# Side-chain changes in a nanobody against a Paenibacillus thioredoxin domain-containing protein

The target is a thioredoxin domain-containing protein from Paenibacillus.

Target sequence: MKEMNQQELLEALERKGEPLVVFFYTPLCGTCKAARRMLEVAEHLLPKELLIAAGNVNMLPMLVNTYRISSVPALLVAPADRSKAPHIYYSMGSVERVLDYIRSVTS

Starting nanobody, numbered sequentially rather than by an antibody scheme: QLQLVESGGGLVQAGGSLRLSCTASGSFVGQGWFRQGPGKEREFVAVIRVPDGSTYYVDSVKGRFTISRDNAKNTLYLQMNSLKSEDTAVYYCAATTLDRYDNRLYWGKGTRVTVSS

Modelled complex:
């Protein structure tokens, strides 16, 4: 999972042809720590080529405003076809559910 | 075409050990074990990534369970030591393929582990 700043994330979200996963968190967030662990497990069962990024929302004001991120942890999944809106998920209760979120948009 | 077959489940006393096997027909990049206890949702247990061998475990099994792979036999293992009653579940093997156009997670049919006290 790659930590990315606002400029890097904005560029990645504009780039067509490849799906993108973005994990939004804040430091010292207990539920974010649990969600991060689930996503780290999911990475082992996802293609290596899939870009999975992480960002501290305190450093991402444009993304928070543009995508209306209302709470953390949040998972944004952007399809390779960027004409379609990304999907944003807030309920990361299991590794299988996280995998389902990602696969439903990226497959 | 792609098949996953688990074996090695059974009845064991608490404190005992079992080794689960999952034999695959094909090449996979990620492999893991999940389990489903009575009346519960299926939960993650352990994963191994084939190219680099990196592993991850759920906290409740760390130090007791070891995931490993025999590439020559195309077989994934789960060594389960110091078994507890809460480890009672159906254990499922899961895998992803090398085909970048097939992004699905494949599941075995499961093997039952019962830990008696």
């Amino acid at each position: 999972m790659k930590e990315m700043n606002q400029q890097e994330l904005l560029e990645a979200l504009e780039r067509k042809g490849e799906p993108l996963v973005v994990f939004f968190y804040t430091p010292l967030c207990g539920t974010c720590k649990a969600a991060r662990r689930m996503l780290e497990v999911a990475e082992h069962l996802l293609p290596k080529e899939l870009l999975i990024a992480a960002g501290n929302v305190n450093m991402l004001p444009m993304l928070v405003n543009t995508y209306r991120i209302s709470s953390v942890p949040a998972l944004l999944v952007a399809p390779a076809d960027r004409s379609k809106a990304p999907h944003i998920y807030y309920s990361m209760g299991s590794v299988e559910r996280v995998l389902d979120y990602i696969r439903s948009v990226t497959s | 075409q792609l098949q996953l077959v688990e074996s090695g489940g059974g009845l064991v006393q608490a404190g005992g050990s079992l080794r689960l096997s999952c034999t695959a027909s094909g090449s996979f990049v990620g492999q893991g074990w999940f389990r489903q206890g009575p009346g519960k949702e299926r939960e993650f247990v352990a994963v191994i990534r084939v190219p680099d061998g990196s592993t991850y475990y759920v906290d409740s099994v760390k130090g007791r369970f070891t995931i490993s792979r025999d590439n020559a036999k195309n077989t994934l293992y789960l060594q389960m030591n110091s078994l507890k009653s809460e480890d009672t579940a159906v254990y499922y093997c899961a895998a992803t393929t090398l085909d970048r156009y097939d992004n699905r997670l494949y599941w075995g049919k499961g093997t039952r582990v019962t830990v008696s006290s």

Nothing here is measured in an assay: all structures and effects on binding are a model's predictions.

1. The first variant changes L to W at position 98 of the binder, for a large predicted gain. The leucine has no stable contact with the target, whereas the tryptophan lies against target L46, P47, L50 and T106. Its broad ring probably covers a largely nonpolar patch that leucine cannot span. Nearby, binder V29 also comes to rest on target L46. This variant becomes the current lead.

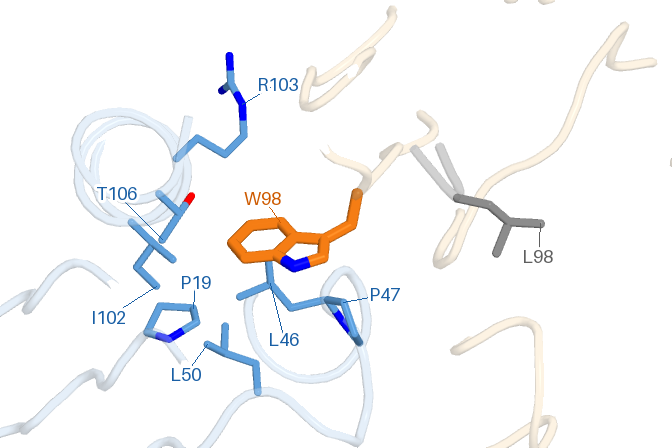
L to W at position 98, with the old binder laid onto the new pose: the old side chain is gray, the new one orange, and target residues, including L46, P47, L50 and T106, blue. Here and below, any dashes link polar atoms that lie close in one sampled model; some don't hold up in repeat predictions, and the text doesn't count them.

2. Changing V to Y at position 29 is predicted to be neutral. Both side chains touch target L46 and P47, and the tyrosine adds a hydrogen bond to the backbone of target K48. However, binder W98 loses its contacts with target L46, P47 and L50, so the gains may simply offset the losses. The current lead keeps V29.

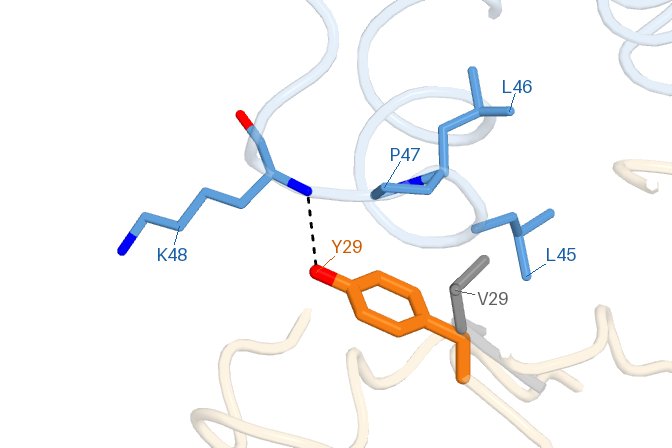
V to Y at position 29, beside target L45, L46, P47 and K48.

3. With N to L at position 103, predicted binding is improved. The asparagine rests on target R103 and hydrogen bonds to target T106. Leucine gives up that bond but settles among target L46, L99, I102 and R103. These surroundings are mostly hydrocarbon, so burying a nonpolar side chain is plausibly worth more than the polar contact it replaces. The change is carried forward.

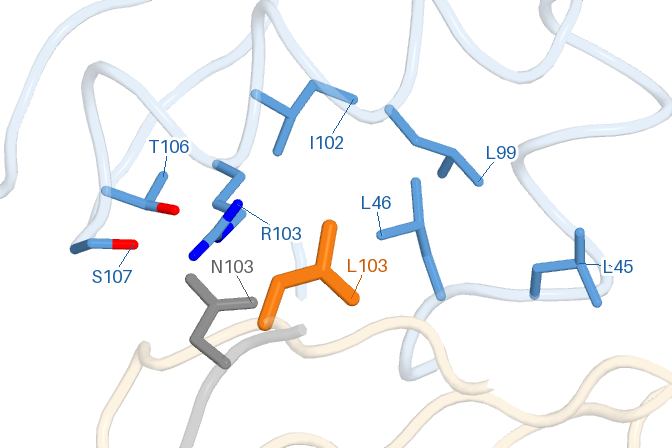
N to L at position 103, among target L46, L99, I102, R103 and T106.

4. The change of G to F at position 30 is predicted to be strongly deleterious. The glycine only grazes target H44 and L45, and with phenylalanine the binder cannot be placed reliably, so there are no new contacts to interpret. There may be no room for a large side chain, or the binder loop may need a backbone shape that glycine allows. G30 stays.

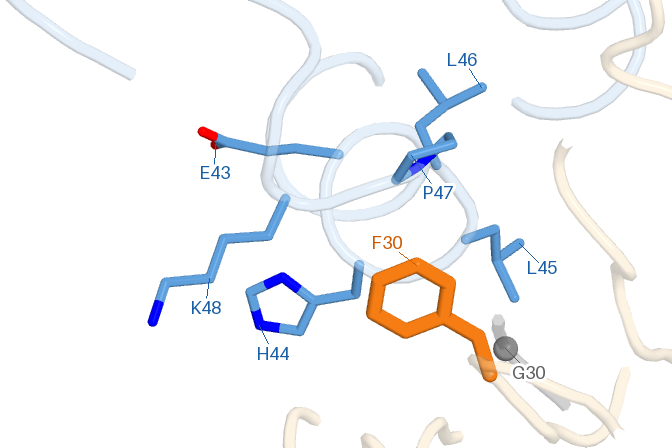
G to F at position 30, with the target stretch from E43 to K48.

5. This variant combines Q to M at position 31 with Y to G at position 101, and is superior to the current lead by the score. Binder residue 31 just brushes target L45 in either form. Binder Y101 touches target E18, P19, A80 and T106 and hydrogen bonds to G17 and T106, while glycine keeps only a faint contact with T106. A salt bridge appears between binder E41 and target R97, but the contacts do not readily explain the gain, and neither change can be credited alone. Both enter the current lead.

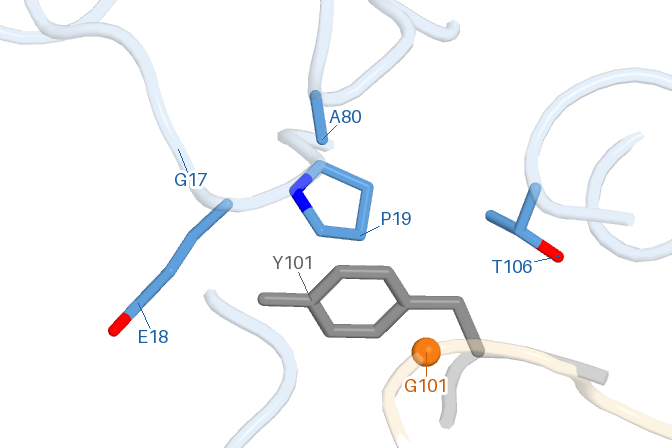
Y to G at position 101, near target G17, E18, P19, A80 and T106.

6. After a change of P to W at position 51, predicted binding is essentially unchanged. Proline makes no lasting contact, while tryptophan leans on target K48, and binder S54 gains a hydrogen bond to target H44. In exchange, binder R49 loses its contact with target K48 and its hydrogen bonds to the backbone of E43 and L46. The trade appears even, and the variant is set aside.

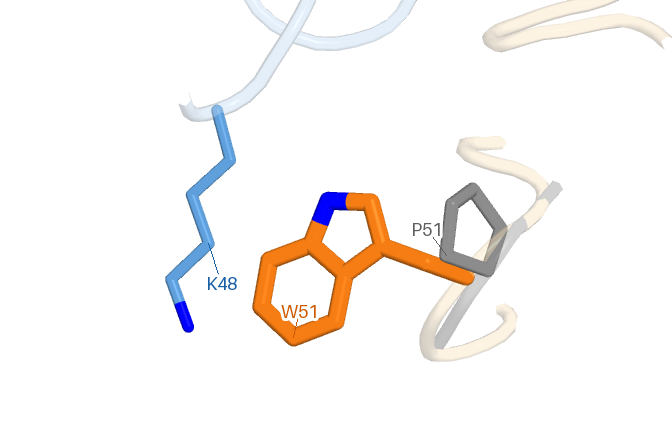
P to W at position 51, next to target K48.

7. Changing T to A at position 96 brings a predicted loss. Threonine both touches target L45 and hydrogen bonds to its backbone. Alanine preserves the packing but has no hydroxyl to make the bond. That is the likely cost, since a backbone polar group covered by an interface generally needs a partner. The current lead retains T96.

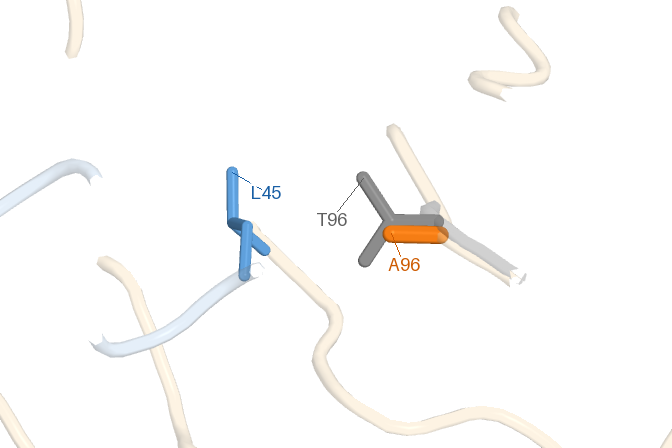
T to A at position 96, against target L45.

8. A variant with F to T at position 28 and P to W at position 51 is expected to be a stronger binder. Binder residue 28 has no persistent target contact before or after, and W51 again meets target K48. Binder S54 bonds to target H44, while binder Y56 and W98 gain contacts with target E40 and T106, respectively. Because W51 alone is neutral on the same lead in variant 6, T28 seems to matter, by itself or together with W51. Its effect is presumably indirect, perhaps through loop shape. Both changes are kept.

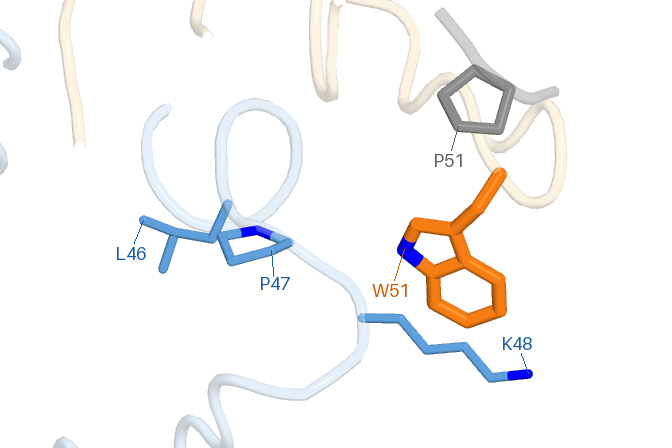
P to W at position 51, with target L46, P47 and K48.

9. Pairing R to Q at position 49 with R to Y at position 104 gives a large predicted loss. Binder Q49 keeps the arginine's contact with target H44 and adds a hydrogen bond to the backbone of target L46. Binder R104 lies against target R103 despite their shared positive charge, whereas tyrosine finds no steady partner. Binder V29, S54 and Y56 also lose contacts. Removing a like-charge pair is thus no guarantee of improvement, though the effects of the two changes cannot be separated. Neither is adopted.

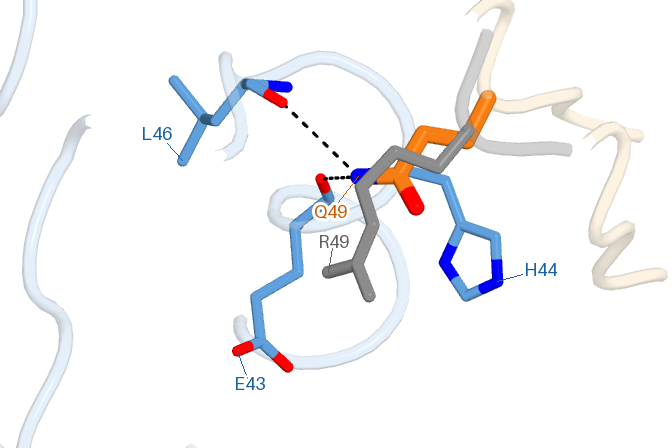
R to Q at position 49, near target E43, H44 and L46.

10. With V to A at position 47 and I to L at position 48, predicted binding is sharply reduced. Binder V47 sits against target H44 and L45, but the shorter alanine reaches only L45. Binder residue 48 hardly meets target H44 in either form. Farther away, binder V29 loses its hold on target L46 and P47. Thinner packing over the target helix is a reasonable explanation, although the change at position 48 could also disturb the nanobody's own core. The current lead stands.

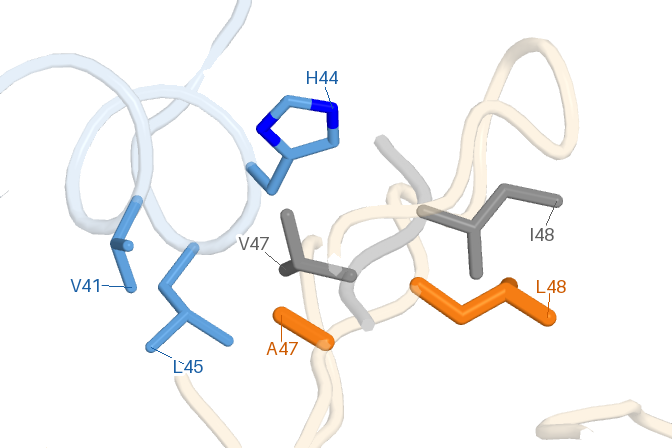
V to A at position 47 and I to L at position 48, with target V41, H44 and L45.

11. Together, W to Q at position 51 and S to Q at position 54 are predicted to be neutral. Where tryptophan touches only target K48, binder Q51 also reaches target P47 and hydrogen bonds to E49 and the K48 backbone. Binder Q54, however, loses the serine's bond to target H44, and binder V29 comes away from target L46 and P47. These effects may cancel, or the new bonds may add little because water competes for the same groups. Neither change is kept.

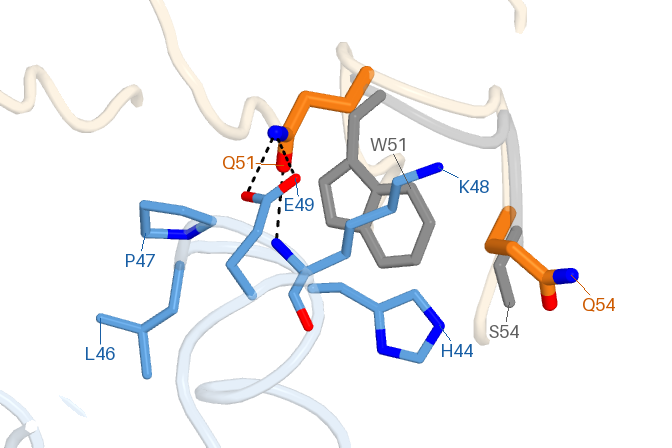
W to Q at position 51 and S to Q at position 54, with target H44, P47, K48 and E49.

12. The single change of W to S at position 51 leaves the variant about level with the current lead by the score. Serine scarcely reaches target K48, but binder R49 now lies against that lysine and binder D52 forms a salt bridge with it. Neighbors seem able to make up for the missing ring, which suggests that position 51 is tolerant. W51 remains in the current lead.

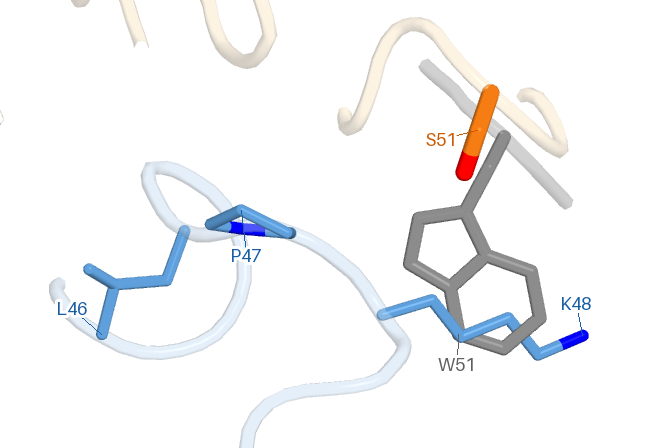
W to S at position 51, beside target L46, P47 and K48.

13. A variant with T to Y at position 96 is expected to be a much weaker binder. Tyrosine extends past target L45 to L99 and R103, but it lacks the threonine's hydrogen bond to the L45 backbone. Binder G101 also loses its backbone bonds to target T106 and S107. As with alanine, the missing bond to L45 probably matters, and the bulky ring may additionally push nearby surfaces apart. T96 is retained.

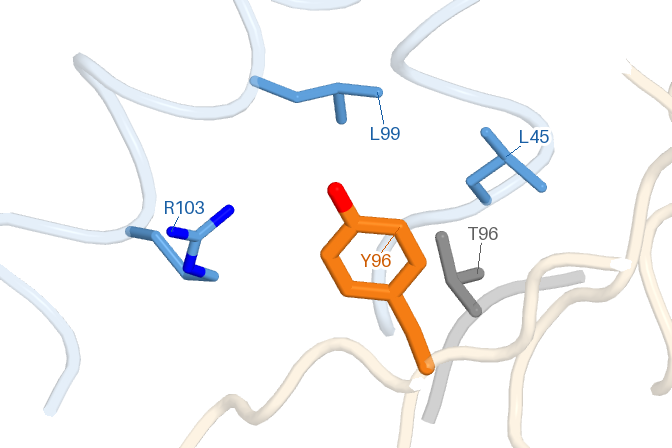
T to Y at position 96, with target L45, L99 and R103.

14. Changing L to D at position 105 is predicted to be deleterious. The leucine rests on target E96 and L99. Aspartate still touches L99 but brings a negative charge close to target D100, and the backbone bonds from binder G101 to target T106 and S107 disappear. Charge repulsion and reduced nonpolar contact may both contribute. The current lead keeps L105.

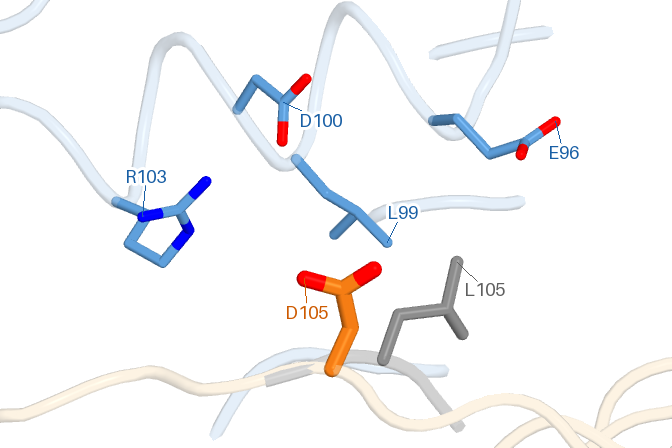
L to D at position 105, near target E96, L99, D100 and R103.

15. The combination of G to L at position 30 and S to L at position 54 is far inferior by the score. In the current lead, G30 lightly touches target H44 and L45, and S54 hydrogen bonds to target H44. The variant has no trustworthy modelled placement, so its contacts cannot explain the result. The resemblance to variant 4 points to bulk at position 30, although leucine at 54 also cannot make the serine's bond. Both changes are dropped.

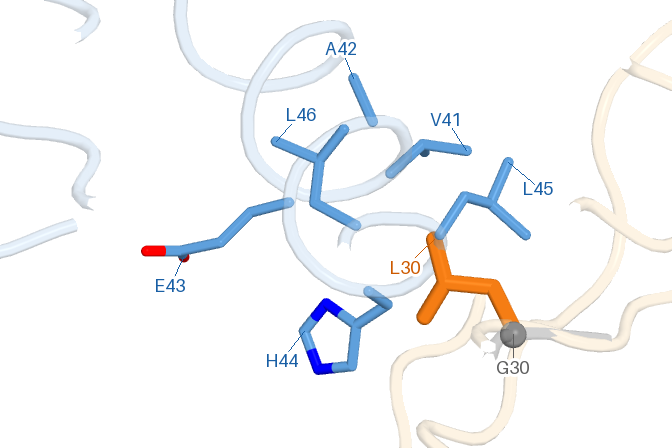
G to L at position 30, with the variant laid onto the earlier design's pose beside target V41 through L46.

16. With Y to K at position 56 and L to Y at position 105, predicted binding is reduced. Binder K56 keeps the tyrosine's contacts with target V41 and H44 but loses target E40, despite their opposite charges. Binder Y105 holds on to target L99, leaves E96, and hydrogen bonds to target D100 and R103. Binder G101 again loses its bonds to target T106 and S107. The new polar contacts apparently do not repay these losses, but either change could be responsible. Neither is carried forward.

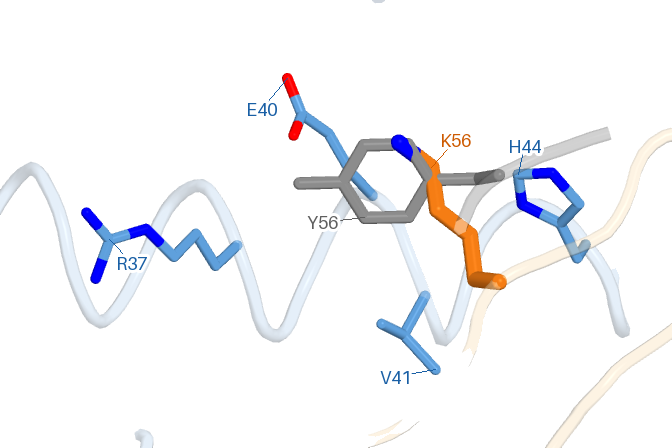
Y to K at position 56, with target R37, E40, V41 and H44.

The best design overall is variant 8, which has a confidently modelled interface and is expected to be a much stronger binder than the start. It carries F to T at position 28, Q to M at 31, P to W at 51, L to W at 98, Y to G at 101 and N to L at 103.

Final sequence: QLQLVESGGGLVQAGGSLRLSCTASGSTVGMGWFRQGPGKEREFVAVIRVWDGSTYYVDSVKGRFTISRDNAKNTLYLQMNSLKSEDTAVYYCAATTWDRGDLRLYWGKGTRVTVSS

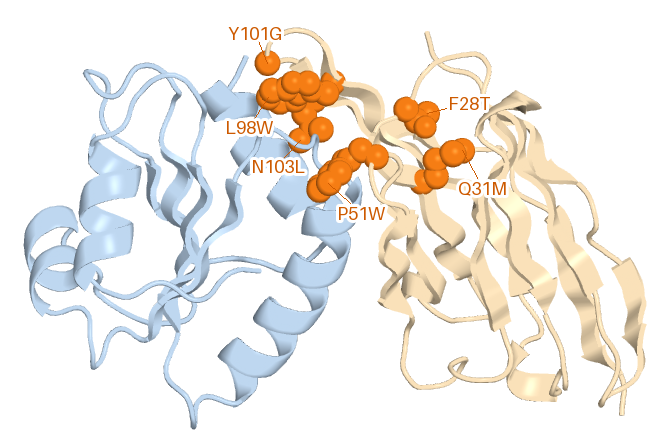
The whole final complex, with the target pale blue, the binder pale orange and the side chains that differ from the start as orange spheres.

Against this target, the predictions favor nonpolar cover of the surface formed by target V41 to P47 and the helix bearing L99, I102 and T106. The clearest support is for a large aromatic side chain at binder position 98 and an aliphatic one at 103. Leucine is preferred to aspartate at binder position 105. Binder V47, R49, Y56 and R104 also look worth keeping, although their evidence comes only from paired changes.

Among polar contacts, the predictions favor a small hydroxyl-bearing residue, threonine, at binder position 96, bonded to the backbone of target L45. The backbone bonds from binder G101 to target T106 and S107 may also help, as several inferior variants lose them. Binder position 51 accepts varied side chains, and position 29 takes valine or tyrosine. The changes to avoid are bulk in place of binder G30, a residue at 96 that gives up the backbone bond, and a negative charge at 105, next to target D100.